# Designing a minibinder for a Nocardia terpenica carrier domain

The target is a carrier domain-containing protein from Nocardia terpenica, possibly just one domain of it.

Target sequence: MLSRIQLRDIFKVAIRYGVDDSEIGKPLTDDMDLSELGISSLELAEFTVRCEQEAGRELSLDIVMVRRVITVGDLLDLVEEMLVAR

The site centres on the target helix that runs from S41 to Q53, with hydrophobic L42, A45 and V49 among acidic E43, E46 and E52. It is flanked by the target's R16 to D21 stretch, which includes Y17, and by a patch containing I63, V64, V66 and R67.

The binder has 93 residues and meets this site with three helices.

Starting design: NIFDVIDEVFEIFEVEIKKKYKIKFLLSDDDLSEEEYEKRGMRVYEKLKKWVIDFAEENSEEDVLEVLEDIGYDLDKRLEKLEKRLAKKLANQ

A model of the two together, with the target as the first chain:
């Protein structure tokens, strides 16, 4: 089972080229707003693909669910819920 | 029909995504091969296309076109940013 720390590291790698140059290398906190970071469906798709590879299964995420999350914490919460789902 | 439009637009996106992941390979300092970067790019392409197709099954054609435009705009921005970073890296060699 992927931990929240592992998910955050995966997300940080997935978004590094989608954020402004000034954001590269900075800590990624749960309260950061995804839209203010400039994160789009491209980075979220890469994040999803990376999570599926590490978990060894598909996650039942769709574009509507992903576009509704506001913060980094909300996204990690959503993915954790999908990982625990039986 | 809208599904034909999705297919045509994603043919263009495929080219752009392949270019994106080629540049990410050139910028990388990990041990992954160009083939491994290409495979990741194609998985991202397939995931994104599936998301749009699934969206089109339950949403209006106008909403689907808006999603396609958003993705295209974002791809253009990401390629520009990646090309600038690659140019900086090559200039420092």

All structures and outcomes here come from computer predictions, with nothing measured in the laboratory. Each trial makes replacements in the binder and is compared with the baseline, the best design so far.

## 1. K47A+L75M

Is K47A+L75M a predicted improvement or a regression over the starting design? A large regression. In binder helix 2, K47 lies across target T48 and V49 and forms a salt bridge with E52, whereas alanine only grazes V49. In helix 3, methionine keeps the contact that L75 makes with target L42. Losing lysine's reach and charge is the likelier cause, although the replacements are not tested separately.

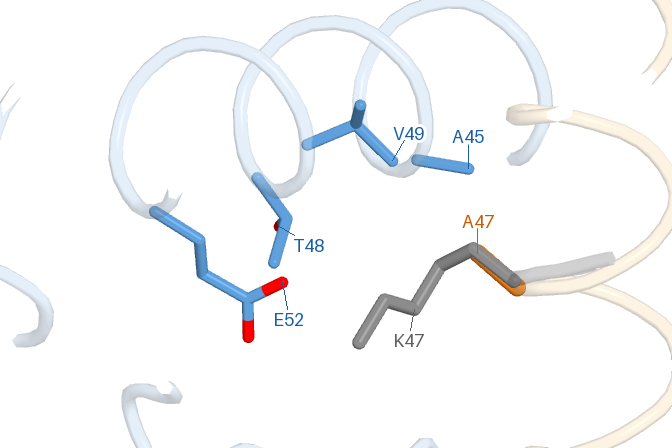
K47A near target T48, V49 and E52, with the old side chain gray, the new one orange and target residues blue. These views use one predicted model apiece and draw its polar contacts as dashes; the discussion ignores those that don't recur across predictions.

## 2. K20R+K24A

Does the K20R+K24A variant lose predicted affinity? No, affinity is preserved. In helix 1, arginine at position 20 settles against target L42, which the lysine only brushes. A24 still touches target Y17 but gives up the salt bridge to E46. A small gain and a small loss may be cancelling.

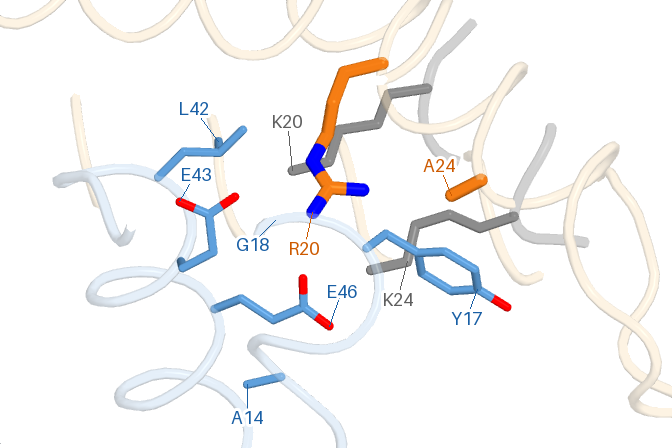
K20R+K24A beside target Y17, L42, E43 and E46.

## 3. K20R

By the computed estimate, does K20R alone strengthen, weaken or preserve binding? It strengthens it. Arginine's long, positively charged side chain forms a salt bridge with target E46, and binder V44 gains contact with target A45. Comparison with trial 2 suggests that K24A offsets the benefit there. K20R is carried forward into the baseline.

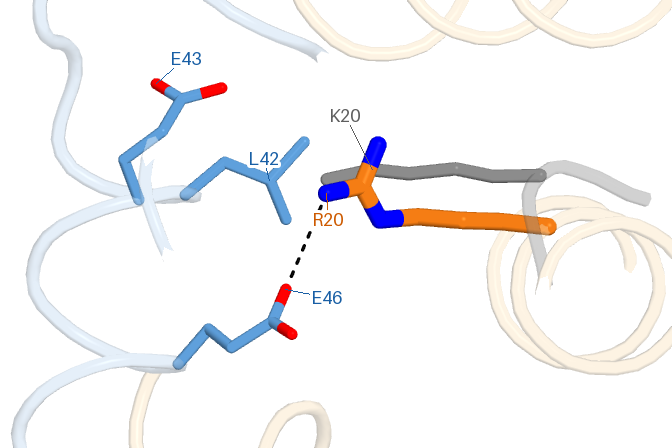
K20R with target L42, E43 and E46.

## 4. Y21R+F55D

Is Y21R+F55D expected to be an improvement or a regression? Neither; it performs on par. In helix 1, Y21 rests against target E46 and hydrogen bonds to it, while R21 makes a salt bridge instead. In helix 2, D55 pairs with target R67, which F55 leans on in the baseline. Binder R20 loses its own bridge to E46, so the new charge pairs may simply substitute for old contacts.

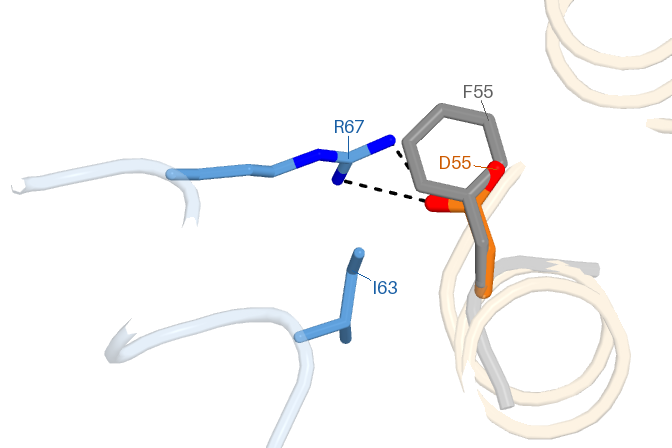
F55D near target I63 and R67.

## 5. R20K+R40K

Does R20K+R40K lose affinity in the model? Yes, affinity is lost. Back as lysine, position 20 leaves target E46 for L42 and a salt bridge with E43. In helix 2, K40 loses arginine's close fit against target R50 but keeps a positive charge near it. Undoing the helpful K20R plausibly explains the decline, though K40 may contribute.

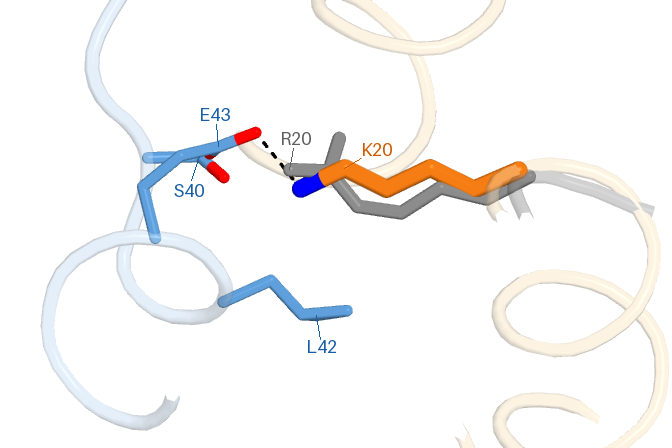
R20K near target S40, L42 and E43, with the old binder overlaid on the new pose.

## 6. W51F

Is W51F estimated to strengthen, weaken or preserve binding? It weakens it. From helix 2, W51 spreads over target L44, A45, I63 and V66, while phenylalanine holds on to I63 alone. Binder K24 and K47 also lose touch with target Y17 and T48, respectively. This hydrophobic patch appears to need the larger ring.

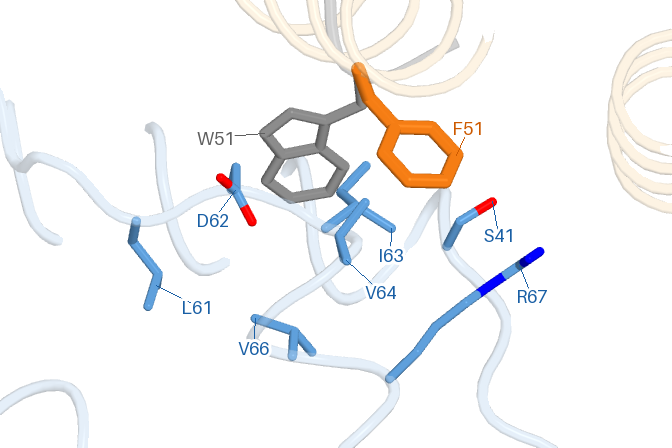
W51F beside target L61, D62, I63 and V66.

## 7. R43A

Does R43A come out as a predicted improvement or a regression? Neither; it matches the baseline. R43, in helix 2, touches target V49 and Q53, and alanine retains only V49. The long side chain seems dispensable, although new polar contacts from helix 3, including binder D70 with target R67, may compensate.

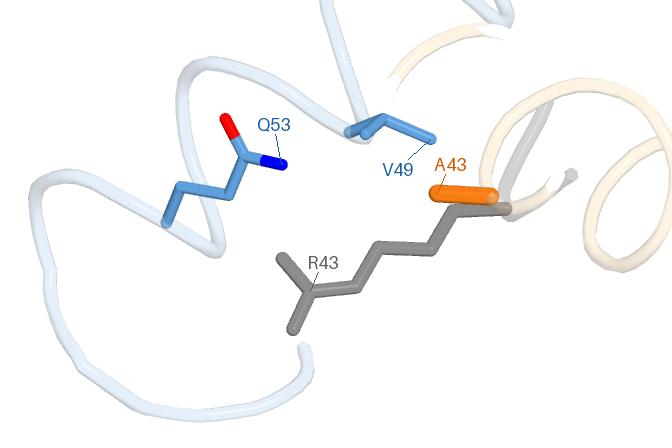
R43A with target V49 and Q53.

## 8. R78E

Is R78E expected to lose affinity? No, affinity is preserved. In helix 3, R78 touches target G18 and L42, hydrogen bonds to the G38 backbone and pairs with E43. Glutamate keeps the L42 contact but puts a negative charge near E43. That looks costly, yet binder D74 gains hydrogen bonds to target S41 and D70 pairs with target R67, perhaps making up the difference.

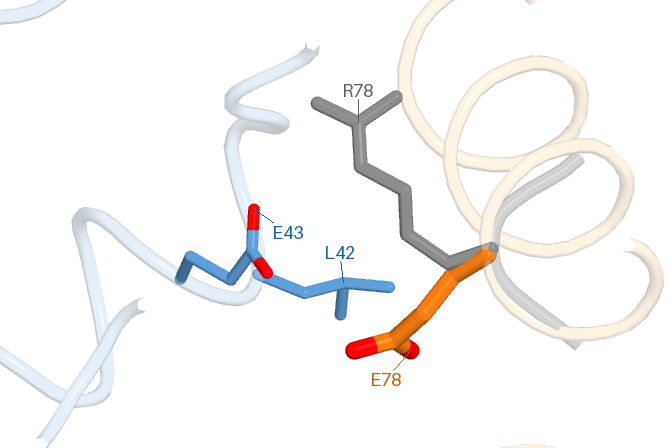
R78E near target L42 and E43, with the old binder overlaid on the new pose.

## 9. K47R+K81E

By the model's estimate, does K47R+K81E strengthen, weaken or preserve binding? It weakens it. R47 keeps the salt bridge to target E52 but loses the contact with T48. In helix 3, K81 donates a hydrogen bond to the backbone of target V19, while glutamate, which is not a donor, finds no lasting partner. Either replacement could be responsible.

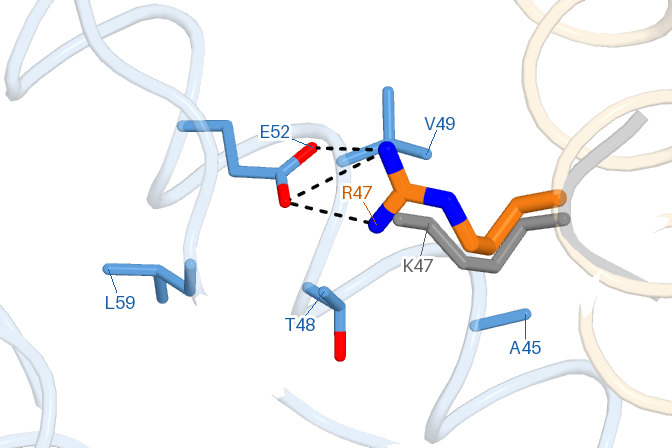
K47R beside target T48, V49 and E52.

## 10. K24L

In predicted binding, is K24L an improvement or a regression? Neither; it is about level. Leucine maintains the hydrophobic contact with target Y17 and gives up the salt bridge to E46. That bridge seems expendable in this baseline, possibly because binder R20 also pairs with E46.

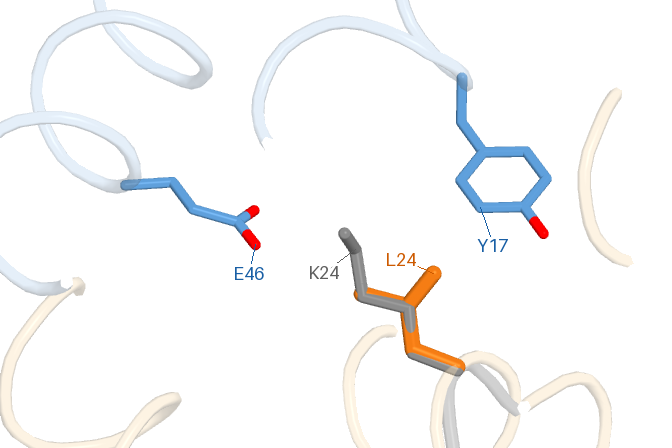
K24L with target Y17 and E46.

## 11. K49Y+L82A

Does K49Y+L82A lose computed affinity? Yes, it does. Position 49, in helix 2, makes no consistent contact with the target as either lysine or tyrosine. In helix 3, L82 lies against target Y17, and alanine falls short of it. The uncovered aromatic ring is the more direct explanation, though an indirect effect of Y49 remains possible.

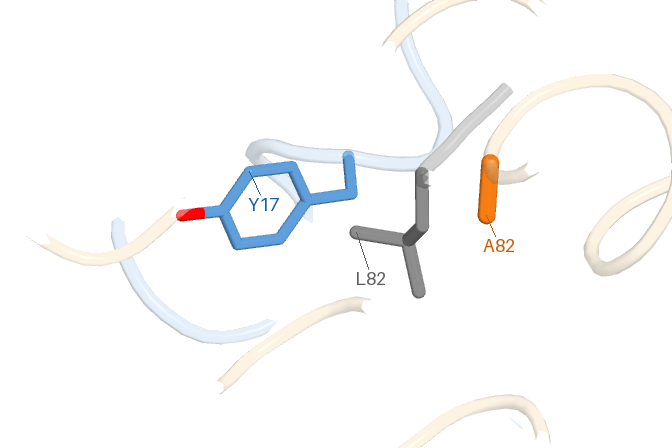
L82A near target Y17.

## 12. K81L

Is K81L predicted to strengthen, weaken or preserve binding? It weakens it. Leucine's side chain cannot hydrogen bond to the target V19 backbone and only skims G18. Trial 8 loses that same bond without penalty, so the broader need may be for a positive hydrogen-bond donor near the target's backbone carbonyls and acidic D20. That would also fit K81E in trial 9.

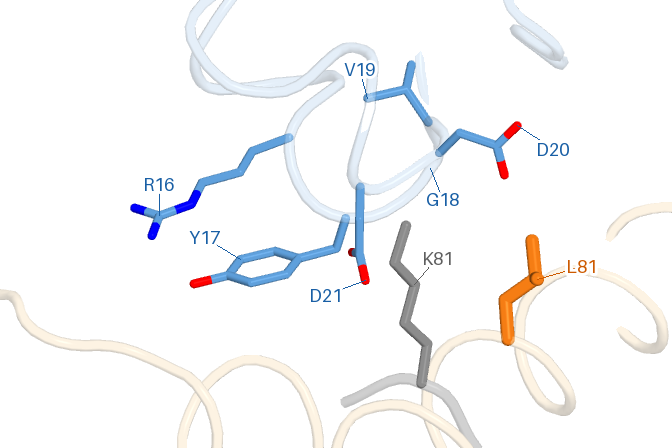
K81L beside target G18, V19 and D20.

## 13. D74N

Is D74N modelled as an improvement or a regression? Neither; it performs on par. In helix 3, aspartate and asparagine both sit against target S40, and the other contacts are unchanged. The two are similar in size, so the negative charge appears to matter little here.

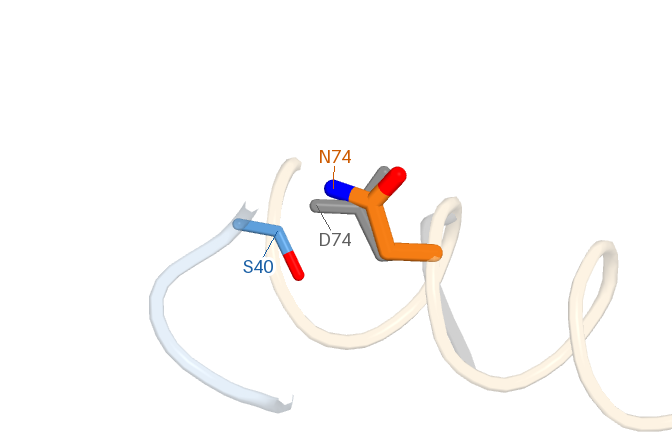
D74N with target S40.

## 14. V44H+R78E

Does the V44H+R78E variant lose predicted affinity? Yes, by a large margin. In helix 2, V44 nestles against target A45, E46 and V49. The bulkier, more polar histidine leaves these for L42, where it hydrogen bonds to the backbone, and neighbouring binder K47 and L48 lose contacts. E78 again sits near target E43, now without touching L42. Since R78E alone is tolerated, the evidence points to V44H, by itself or in combination.

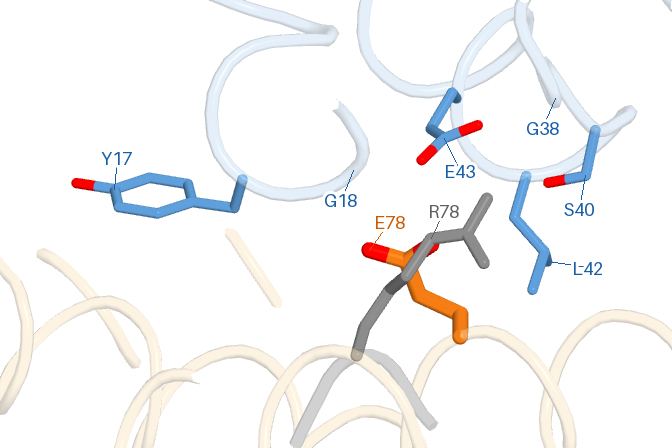
R78E near target S40, L42 and E43.

## 15. R40Q+R78H

By the computed estimate, does R40Q+R78H strengthen, weaken or preserve binding? It strengthens it. Neutral Q40 removes the positive charge next to target R50 and hydrogen bonds to Q53. H78 gives up arginine's salt bridge and backbone bond but lies against target L42 and E43. Binder I17 and V44 also close in on L42, while R20 loses its bridge to target E46.

Less repulsion and better burial of L42 could both help, and neither replacement can be credited alone. Both join K20R in the baseline.

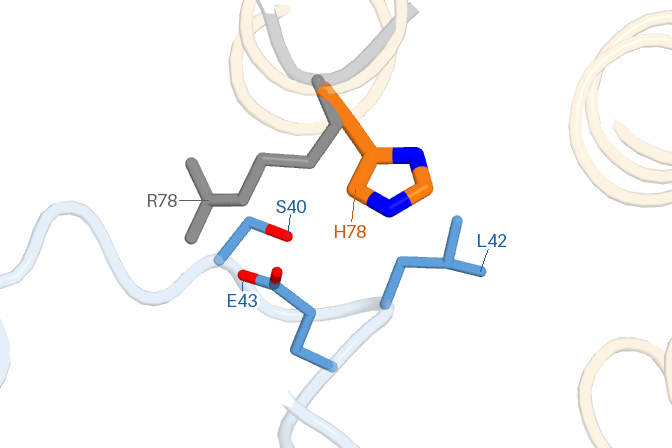
R78H near target S40, L42 and E43, with the old binder overlaid on the new pose.

## 16. L48E+F55K

Is L48E+F55K a predicted improvement or a regression? A large regression. In helix 2, L48 covers target S41 and A45. Glutamate hydrogen bonds to S41 and touches L42, but leaves A45 and brings a charge into a largely hydrophobic area. F55 lies on target I63 and V64, while lysine makes no stable contact.

Aspartate at position 55 is tolerated in trial 4, where it pairs with target R67, a residue that lysine would repel. Either new charge could be the problem.

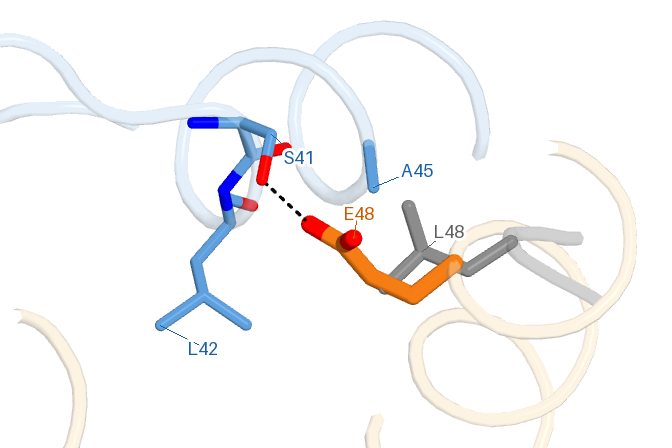
L48E beside target S41, L42 and A45.

## 17. K24L

Does K24L lose predicted affinity on the updated baseline? Yes, affinity is lost. As in trial 10, leucine keeps target Y17 and drops the salt bridge to E46. This time binder V44 and H78 also lose contact with target L42. Because binder R20 no longer pairs with E46 in this baseline, K24's bridge may matter more. A replacement that is harmless in one design can be costly in another.

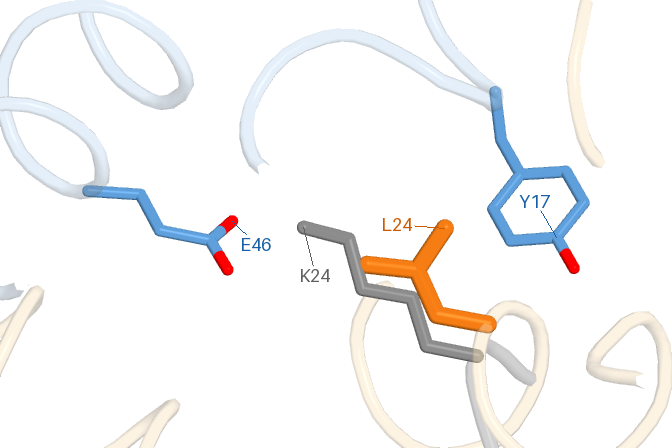
K24L with target Y17 and E46.

## The best design

The best design is that of trial 15, carrying K20R+R40Q+R78H. It is predicted to bind better than the starting design, and its interface is modelled with confidence.

Final sequence: NIFDVIDEVFEIFEVEIKKRYKIKFLLSDDDLSEEEYEKQGMRVYEKLKKWVIDFAEENSEEDVLEVLEDIGYDLDKHLEKLEKRLAKKLANQ

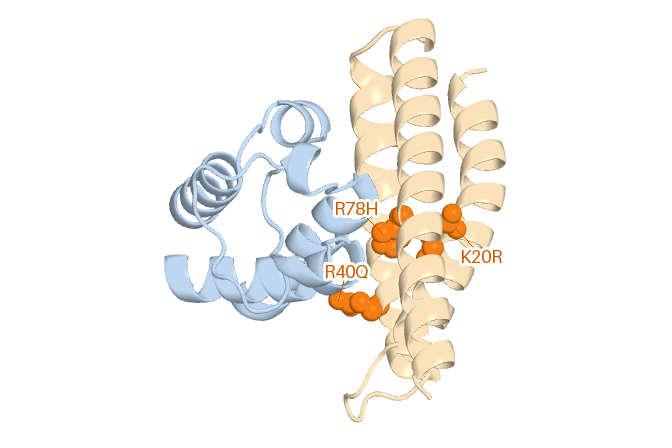
The whole final complex, with the target pale blue, the binder pale orange and the side chains of K20R+R40Q+R78H as orange spheres.

## What this target wants from a binder

The predictions favor a hydrophobic centre on binder helix 2. Tryptophan at 51 covers target A45, I63 and V66, best supported by a compact valine at 44 and probably leucine at 48. Binder I17, V44, L75 and H78 gather around target L42, and leucine at 82 appears useful against target Y17.

Around this centre, they favor lysine at binder 47 for target E52, at 24 for target E46 and at 81 for the backbone near target G18 and G38. Arginine is preferred at 20, although its salt bridge does not persist. Neutral glutamine at 40 and histidine at 78 are favored as a pair. Binder positions 43 and 74 look more forgiving, accepting alanine and asparagine.

The predictions argue against shrinking W51 or replacing K81 with leucine, and against K24L once Q40 and H78 are present. With less certainty, since these come from paired replacements, they also discourage alanine at 47 or 82, histidine at 44, glutamate at 48 or 81, and lysine at 55.